Changing a minibinder against a Mucilaginibacter DUF4251 domain-containing protein

The target was a DUF4251 domain-containing protein from Mucilaginibacter, with the sequence: MKILKTTLLALTIALAGTSVSQAQSRKDKVAAKEAAMQKILESKNFTFTAQTANPMRGGNVNLTAEYDVRITGDSVISYLPYYGRAYVAPMNPTQNDMQFTSTKFTYASTAKKGGYEIVIKPTDTKDVRQMILNVSNNGYGTLSVTNLNRDPISFYGFIEENKKPKQ

The starting design was a 72-residue minibinder: QAEELAKQLEAKKFDSPEDMFKFYQQFMREWREEQAKEGGHHHHHHHEAEEEESEMAQTFLYYLDERGDEQQ

In silico complex, binder last:
């Protein structure tokens, strides 16, 4: 009886301590995610992987190939599809102005509620004028692309840190 | 528009994050269609539309993260 009562009391105290520890641990995990994401975005060394394309018209398109935008300190490397009013059947069907490498761009990061907004404005692309990336602290992202000569398009996906900037 | 999106995200019950995302996509599609009608006449509105779209995206991502954090 005394050993059982002591064990029950210790279990009750342990359960209460576990609950407080789990609440603090979860708070620490959320803060760690926020700090990690901020560091990634400030490094300018990450990749946005597109999972869904959201054209101005025609509905959403689930992406099954690997489409992404890789950002390094020196470059924005875009490999994105385009859905919308496009150039009809050129002799070279592989031309896609959403696929480019820019080495002349501005990069502005602003903290927002629960995440970050990044505005990228390249000056050495044929059609893309602005990319706005919104990122949550958990790494979810939207990418809005504004073009000079075609409808805007956006993408939903996620952000990951680049492991190595060069092969 | 961001306030309207936030009210609807708070008011509606979503069975999954995927359902919330589908709702956001429909909301944004309707908004973009309205912008296309207006944008055809007013070049000066590009900056304002881009800011509004960004704010709506921030709103959606906030509620998406909040839902994921609540499951933990």
């Amino acid at each position: 009886m005394k050993i059982l009562k002591t064990t029950l009391l210790a279990l009750t105290i342990a359960l209460a301590g576990t609950s407080v520890s789990q609440a603090q641990s979860r708070k620490d995990k959320v803060a760690a995610k926020e700090a990690a994401m901020q560091k990634i975005l400030e490094s300018k060394n990450f990749t946005f992987t597109a999972q869904t394309a959201n054209p101005m018209r025609g509905g959403n398109v689930n992406l099954t190939a690997e489409y992404d935008v890789r950002i390094t300190g020196d470059s924005v490397i875009s490999y994105l599809p385009y859905y919308g009013r496009a150039y009809v059947a050129p002799m070279n069907p592989t031309q896609n102005d959403m696929q480019f490498t820019s080495t002349k761009f501005t990069y502005a990061s602003t903290a927002k509620k629960g995440g970050y907004e990044i505005v990228i404005k390249p000056t050495d692309t044929k059609d893309v004028r602005q990319m706005i990336l919104n990122v949550s602290n958990n790494g979810y992202g939207t990418l809005s692309v504004t073009n000079l000569n075609r409808d805007p398009i956006s993408f939903y996906g996620f952000i990951e840190e680049n492991k190595k900037p060069k092969q | 528009q961001a306030e309207e999106l936030a009210k609807q995200l708070e008011a509606k019950k979503f069975d999954s994050p995927e359902d919330m995302f589908k709702f956001y996509q429909q909301f944004m599609r309707e908004w973009r269609e309205e912008q296309a009608k207006e944008g055809g006449h007013h070049h000066h509105h590009h900056h304002e539309a881009e800011e509004e779209e960004s704010e709506m995206a921030q709103t959606f991502l906030y509620y998406l993260d909040e839902r994921g954090d609540e499951q933990q």

All structures and binding effects described here were inferred by computation rather than measured.

In trial 1, D65S/D69A left a predicted interface far less stable than that of the starting design, the first parent. On the binder's third helix, D65 had hydrogen-bonded to the target's S136 and N138 and to the backbone of N137 and N138, while D69 had also bonded to N138. The variant could not be placed reliably on the target and was dropped. Carboxylates accept hydrogen bonds well and probably held this loop, although the two losses could not be separated.

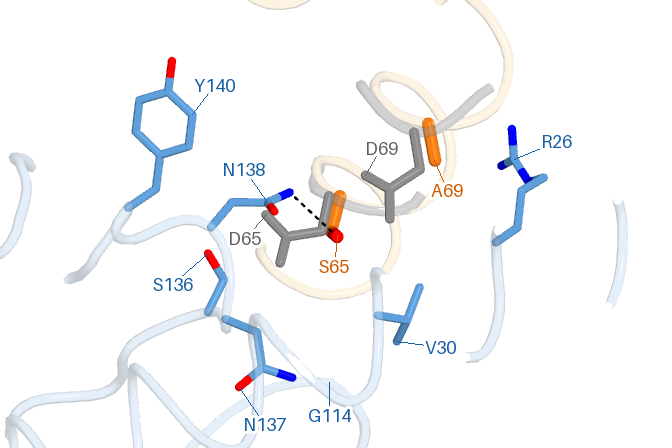
D65S/D69A, with old side chains in gray, new ones in orange and target residues, including S136, N137 and N138, in blue. These views use one predicted model apiece and draw its polar contacts as dashes; the text counts only contacts that most of the models share.

Trial 2 set D69S against the parent, and the predicted advantage went to the parent. Serine only grazed the target's K33 and N138, losing the hydrogen bond that aspartate had made to N138. Its shorter, uncharged side chain probably suited this polar spot less well.

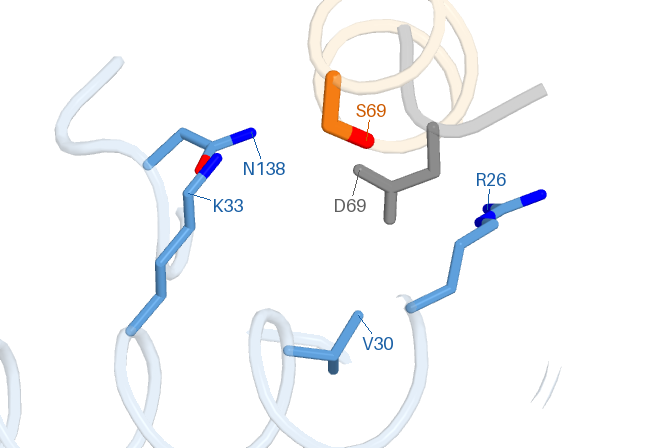
D69S with target residues K33 and N138.

In trial 3, Q58D/E70Q seemed to hurt predicted binding severely. The binder's Q58, on the third helix, had rested against the target's K112 and hydrogen-bonded to E117 and N134, whereas E70 had no lasting contact. No reliable binding position emerged for the variant. Aspartate is shorter than glutamine, cannot donate hydrogen bonds and would bring negative charge near E117, making Q58D the likelier cause, though it was not tested alone.

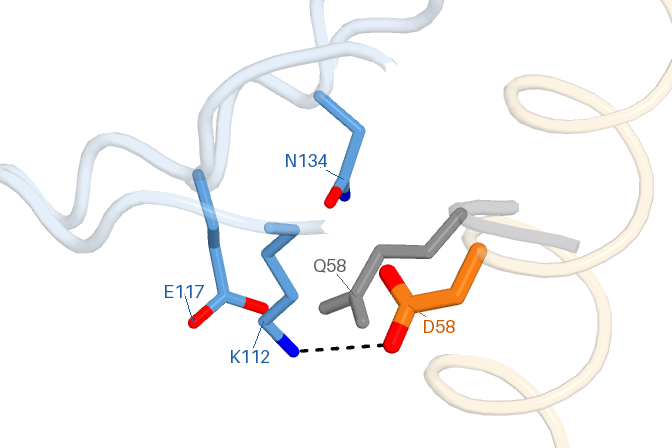
Q58D with target residues K112, E117 and N134.

In trial 4, the modelled interface after D65L/G68E was less stable than the parent's. Leucine lay against the target's G114, N137 and N138 but could not replace the hydrogen bonds of D65. E68 gained a bond to N138 where glycine had made no lasting contact, while the binder's Q25 lost its bonds to target N54 and N60. The result suggested that this loop needed polar partners more than nonpolar bulk, but neither change was isolated.

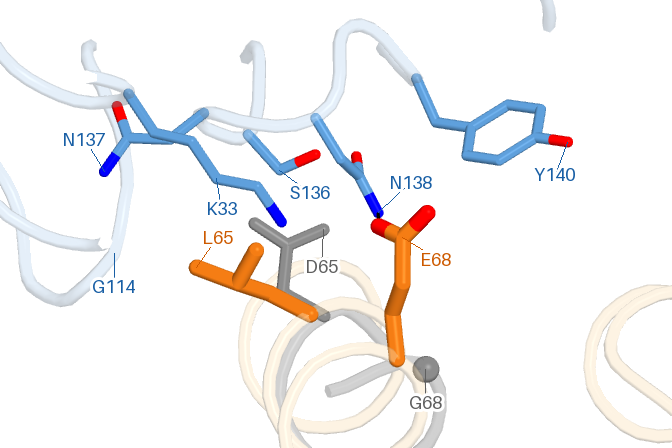
D65L/G68E with target residues S136, N137, N138 and Y140.

Trial 5 compared R32Y with the parent, and the predicted advantage went to the variant. On the binder's second helix, arginine had hydrogen-bonded to the target's S154; tyrosine instead lay against N54 and M56. The binder's R29 also gained bonds to the backbone of target P55 and M56, although Q25 lost its bonds to N54 and N60. An aromatic ring is a good partner for methionine and may have seated the helix better against this loop. The variant became the parent.

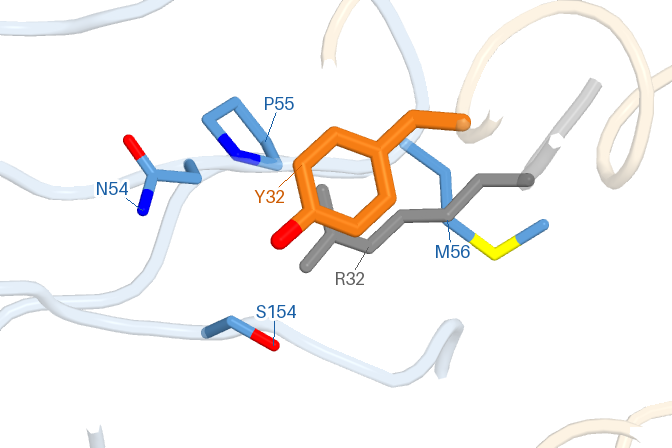
R32Y with target residues N54, P55, M56 and S154.

In trial 6, A36E/G68I seemed to help predicted binding. A36, on the second helix, had touched the target's M56 and R57, and glutamate now formed a salt bridge with R57. On the third helix, isoleucine supplied the side chain that glycine lacked and settled against target Y140. The binder's Y32 also gained a hydrogen bond to target S154, and Q25 bonded to T52 and N54. Charge pairing, nonpolar packing or both could have explained the gain. Both changes were carried into the new parent.

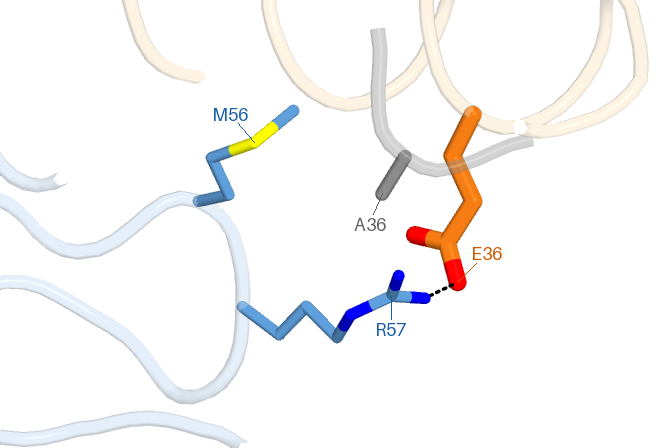
A36E with target residues M56 and R57.

In trial 7, E53M gave a modelled interface less stable than the parent's. Glutamate, on the third helix, had hydrogen-bonded to the target's S154, but methionine merely brushed S144. The binder's F21 and Y24 also lost contact with target Y140 and Y156, respectively. Methionine apparently gave up a polar contact without finding a nonpolar surface in return.

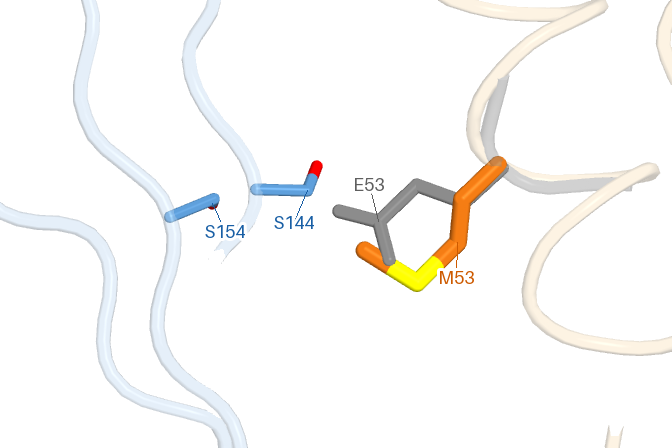
E53M with target residues S144 and S154.

Trial 8 set L61M against the parent, and the parent held the predicted advantage. Leucine, on the third helix, had sat against the target's N134, V135, S136 and Y140. Methionine kept S136 and Y140 but traded the others for G114, G141 and T142, and the binder's Q58 lost its hydrogen bond to N134. Branched leucine may have fitted this surface better than a longer, more flexible chain.

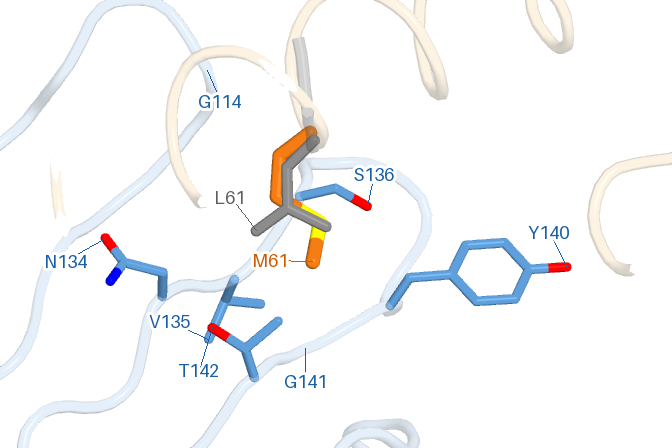
L61M with target residues including N134, V135, S136 and Y140.

In trial 9, K22Q seemed neutral for predicted binding, and the parent was kept. Neither residue at this second-helix position held a contact with the target. The binder's Y32 lost its packing against target M56, with no evident cost.

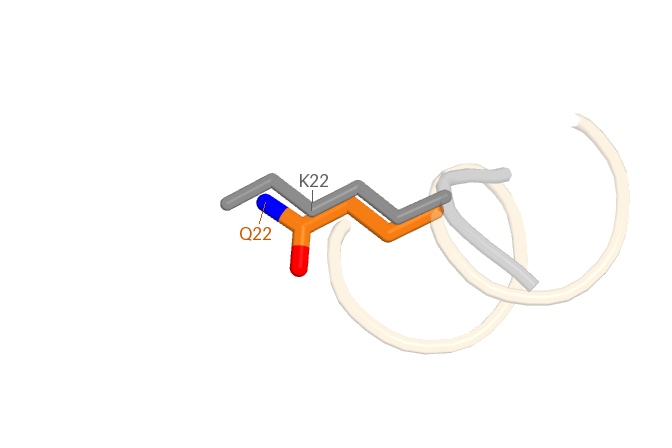
K22Q, with no target residue close enough to be drawn.

In trial 10, the modelled interface after R29Q was about as stable as before. Arginine had hydrogen-bonded to the target's N60 and the backbone of P55 and M56, and had lain against G59. The shorter glutamine only skimmed these residues. The contacts did not explain why so little changed, and R29 was retained.

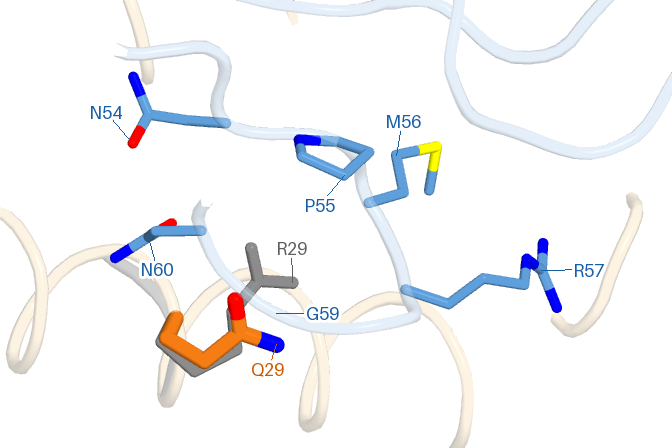
R29Q with target residues P55, M56, G59 and N60.

Trial 11 compared Q1M/E50V with the parent, and the prediction was a tie. Binder position 1 made no lasting contact with either side chain. E50, on the third helix, had hydrogen-bonded to the target's Q130 and T146, while valine had only faint contact with them and I132. Those bonds appeared dispensable, perhaps because water could satisfy the same groups. Neither change was kept.

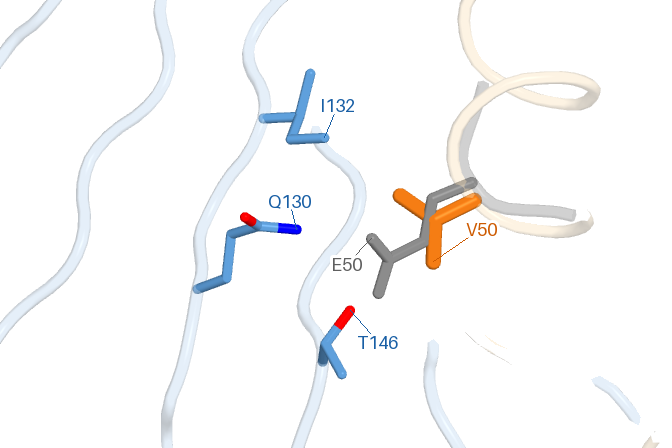
E50V with target residues Q130, I132 and T146.

In trial 12, K7A seemed to leave predicted binding unchanged and was not adopted. Neither lysine nor alanine engaged the target from this position on the binder's first helix.

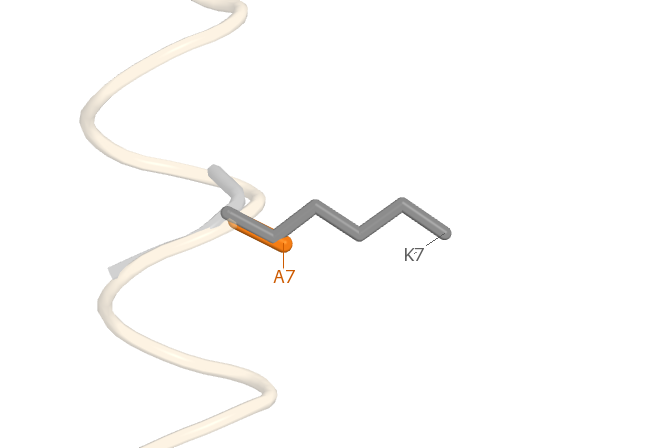
K7A, with no target residue close enough to be drawn.

In trial 13, F21W left the modelled interface about as stable as the parent's. Phenylalanine, on the second helix, had lain against the target's Y140 and Y156. Tryptophan kept both and reached T142, while the binder's Q25 exchanged its bonds to target T52 and N54 for one to N60. Either ring apparently suited these tyrosines, and F21 stayed.

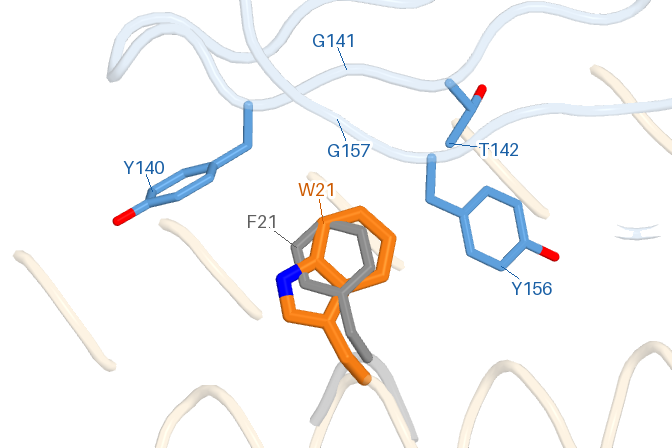
F21W with target residues Y140, T142 and Y156.

Trial 14 set Y32L against the parent, and the predicted advantage went to the parent by a wide margin. Tyrosine had packed against the target's M56 and hydrogen-bonded to S154, whereas leucine held no lasting contact. The binder shifted, with Q25 losing its bond to target N54 and R29 its bonds to the backbone of P55 and M56. Leucine probably lacked the reach and polar tip that arginine and tyrosine both offered.

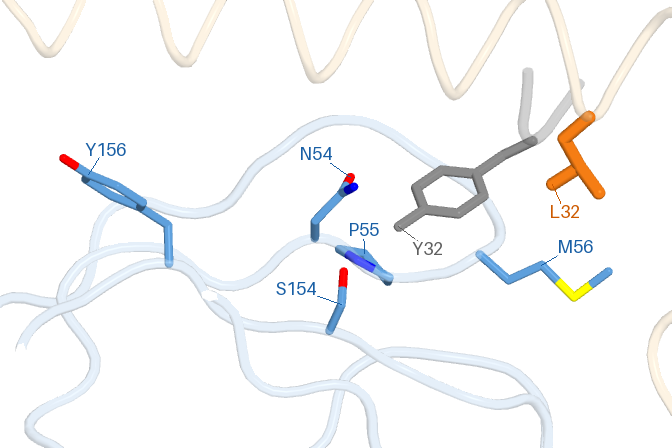
Y32L with target residues N54, P55, M56 and S154.

In trial 15, R29Q/E53M seemed to hurt predicted binding. Glutamine again gave up the hydrogen bonds of R29 to the target's P55, M56 and N60, and methionine gave up the bond of E53 to S154. Since R29Q alone had been neutral and E53M alone unfavorable, E53M was the probable cause.

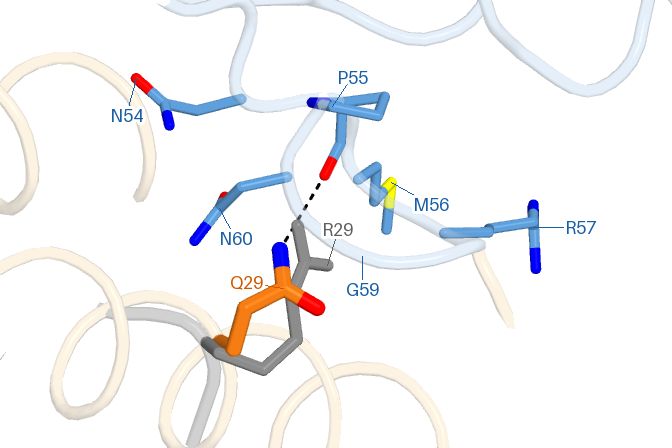
R29Q with target residues P55, M56, G59 and N60.

In trial 16, the modelled interface after E50V/E70A was about as stable as before, and the parent stayed. Valine again lost the bonds to the target's Q130 and T146, and binder position 70 only grazed target R26 with either side chain. This supported the inference that E50 contributed little.

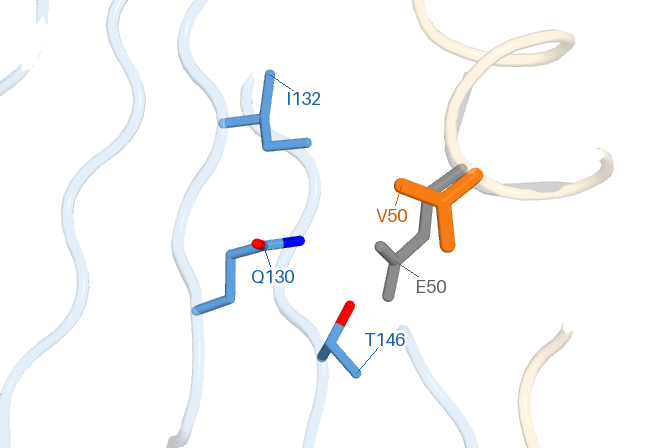
E50V with target residues Q130, I132 and T146.

Trial 17 compared H43L with the parent, and the prediction was a tie. Neither residue at this third-helix position made a lasting target contact, so leucine apparently added no useful packing, and it was not kept.

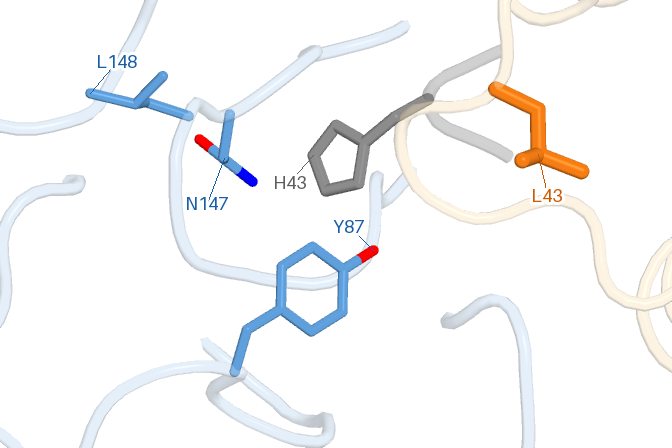
H43L with target residues Y87, N147 and L148.

The best design carried R32Y/A36E/G68I and was predicted to bind far better than the start, through a confidently modelled interface. Its sequence was: QAEELAKQLEAKKFDSPEDMFKFYQQFMREWYEEQEKEGGHHHHHHHEAEEEESEMAQTFLYYLDERIDEQQ

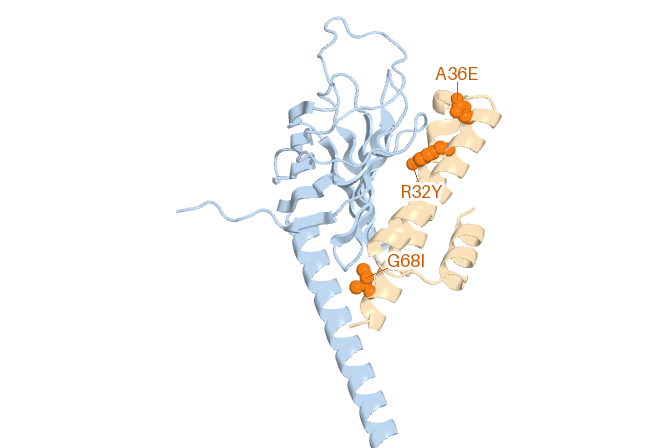
The whole final complex, with the target in pale blue, the binder in pale orange and side chains that differ from the start as orange spheres.

For this target, the predictions favored polar partners placed around a nonpolar center on the binder's second and third helices. At the center, they favored leucine at binder position 61 against target N134 to S136 and Y140, and accepted phenylalanine or tryptophan at 21 against Y140 and Y156. On one side, they favored tyrosine at 32, reaching target M56 and S154, and glutamate at 53, also bonding to S154. On the other, they favored aspartate at 69 near target N138 and K33. Tested only within paired changes, the favored residues also included glutamine at 58 for target E117 and N134, aspartate at 65 for S136 to N138, glutamate at 36 for R57 and isoleucine at 68 for Y140.

Binder positions 1, 7, 22, 29, 43, 50 and 70 tolerated the changes tried, even though R29 and E50 made hydrogen bonds. The predictions argued against leucine at 32, methionine at 53 or 61, serine at 69 and, less certainly, an acid at 58 facing target E117 or the removal of the carboxylate at 65.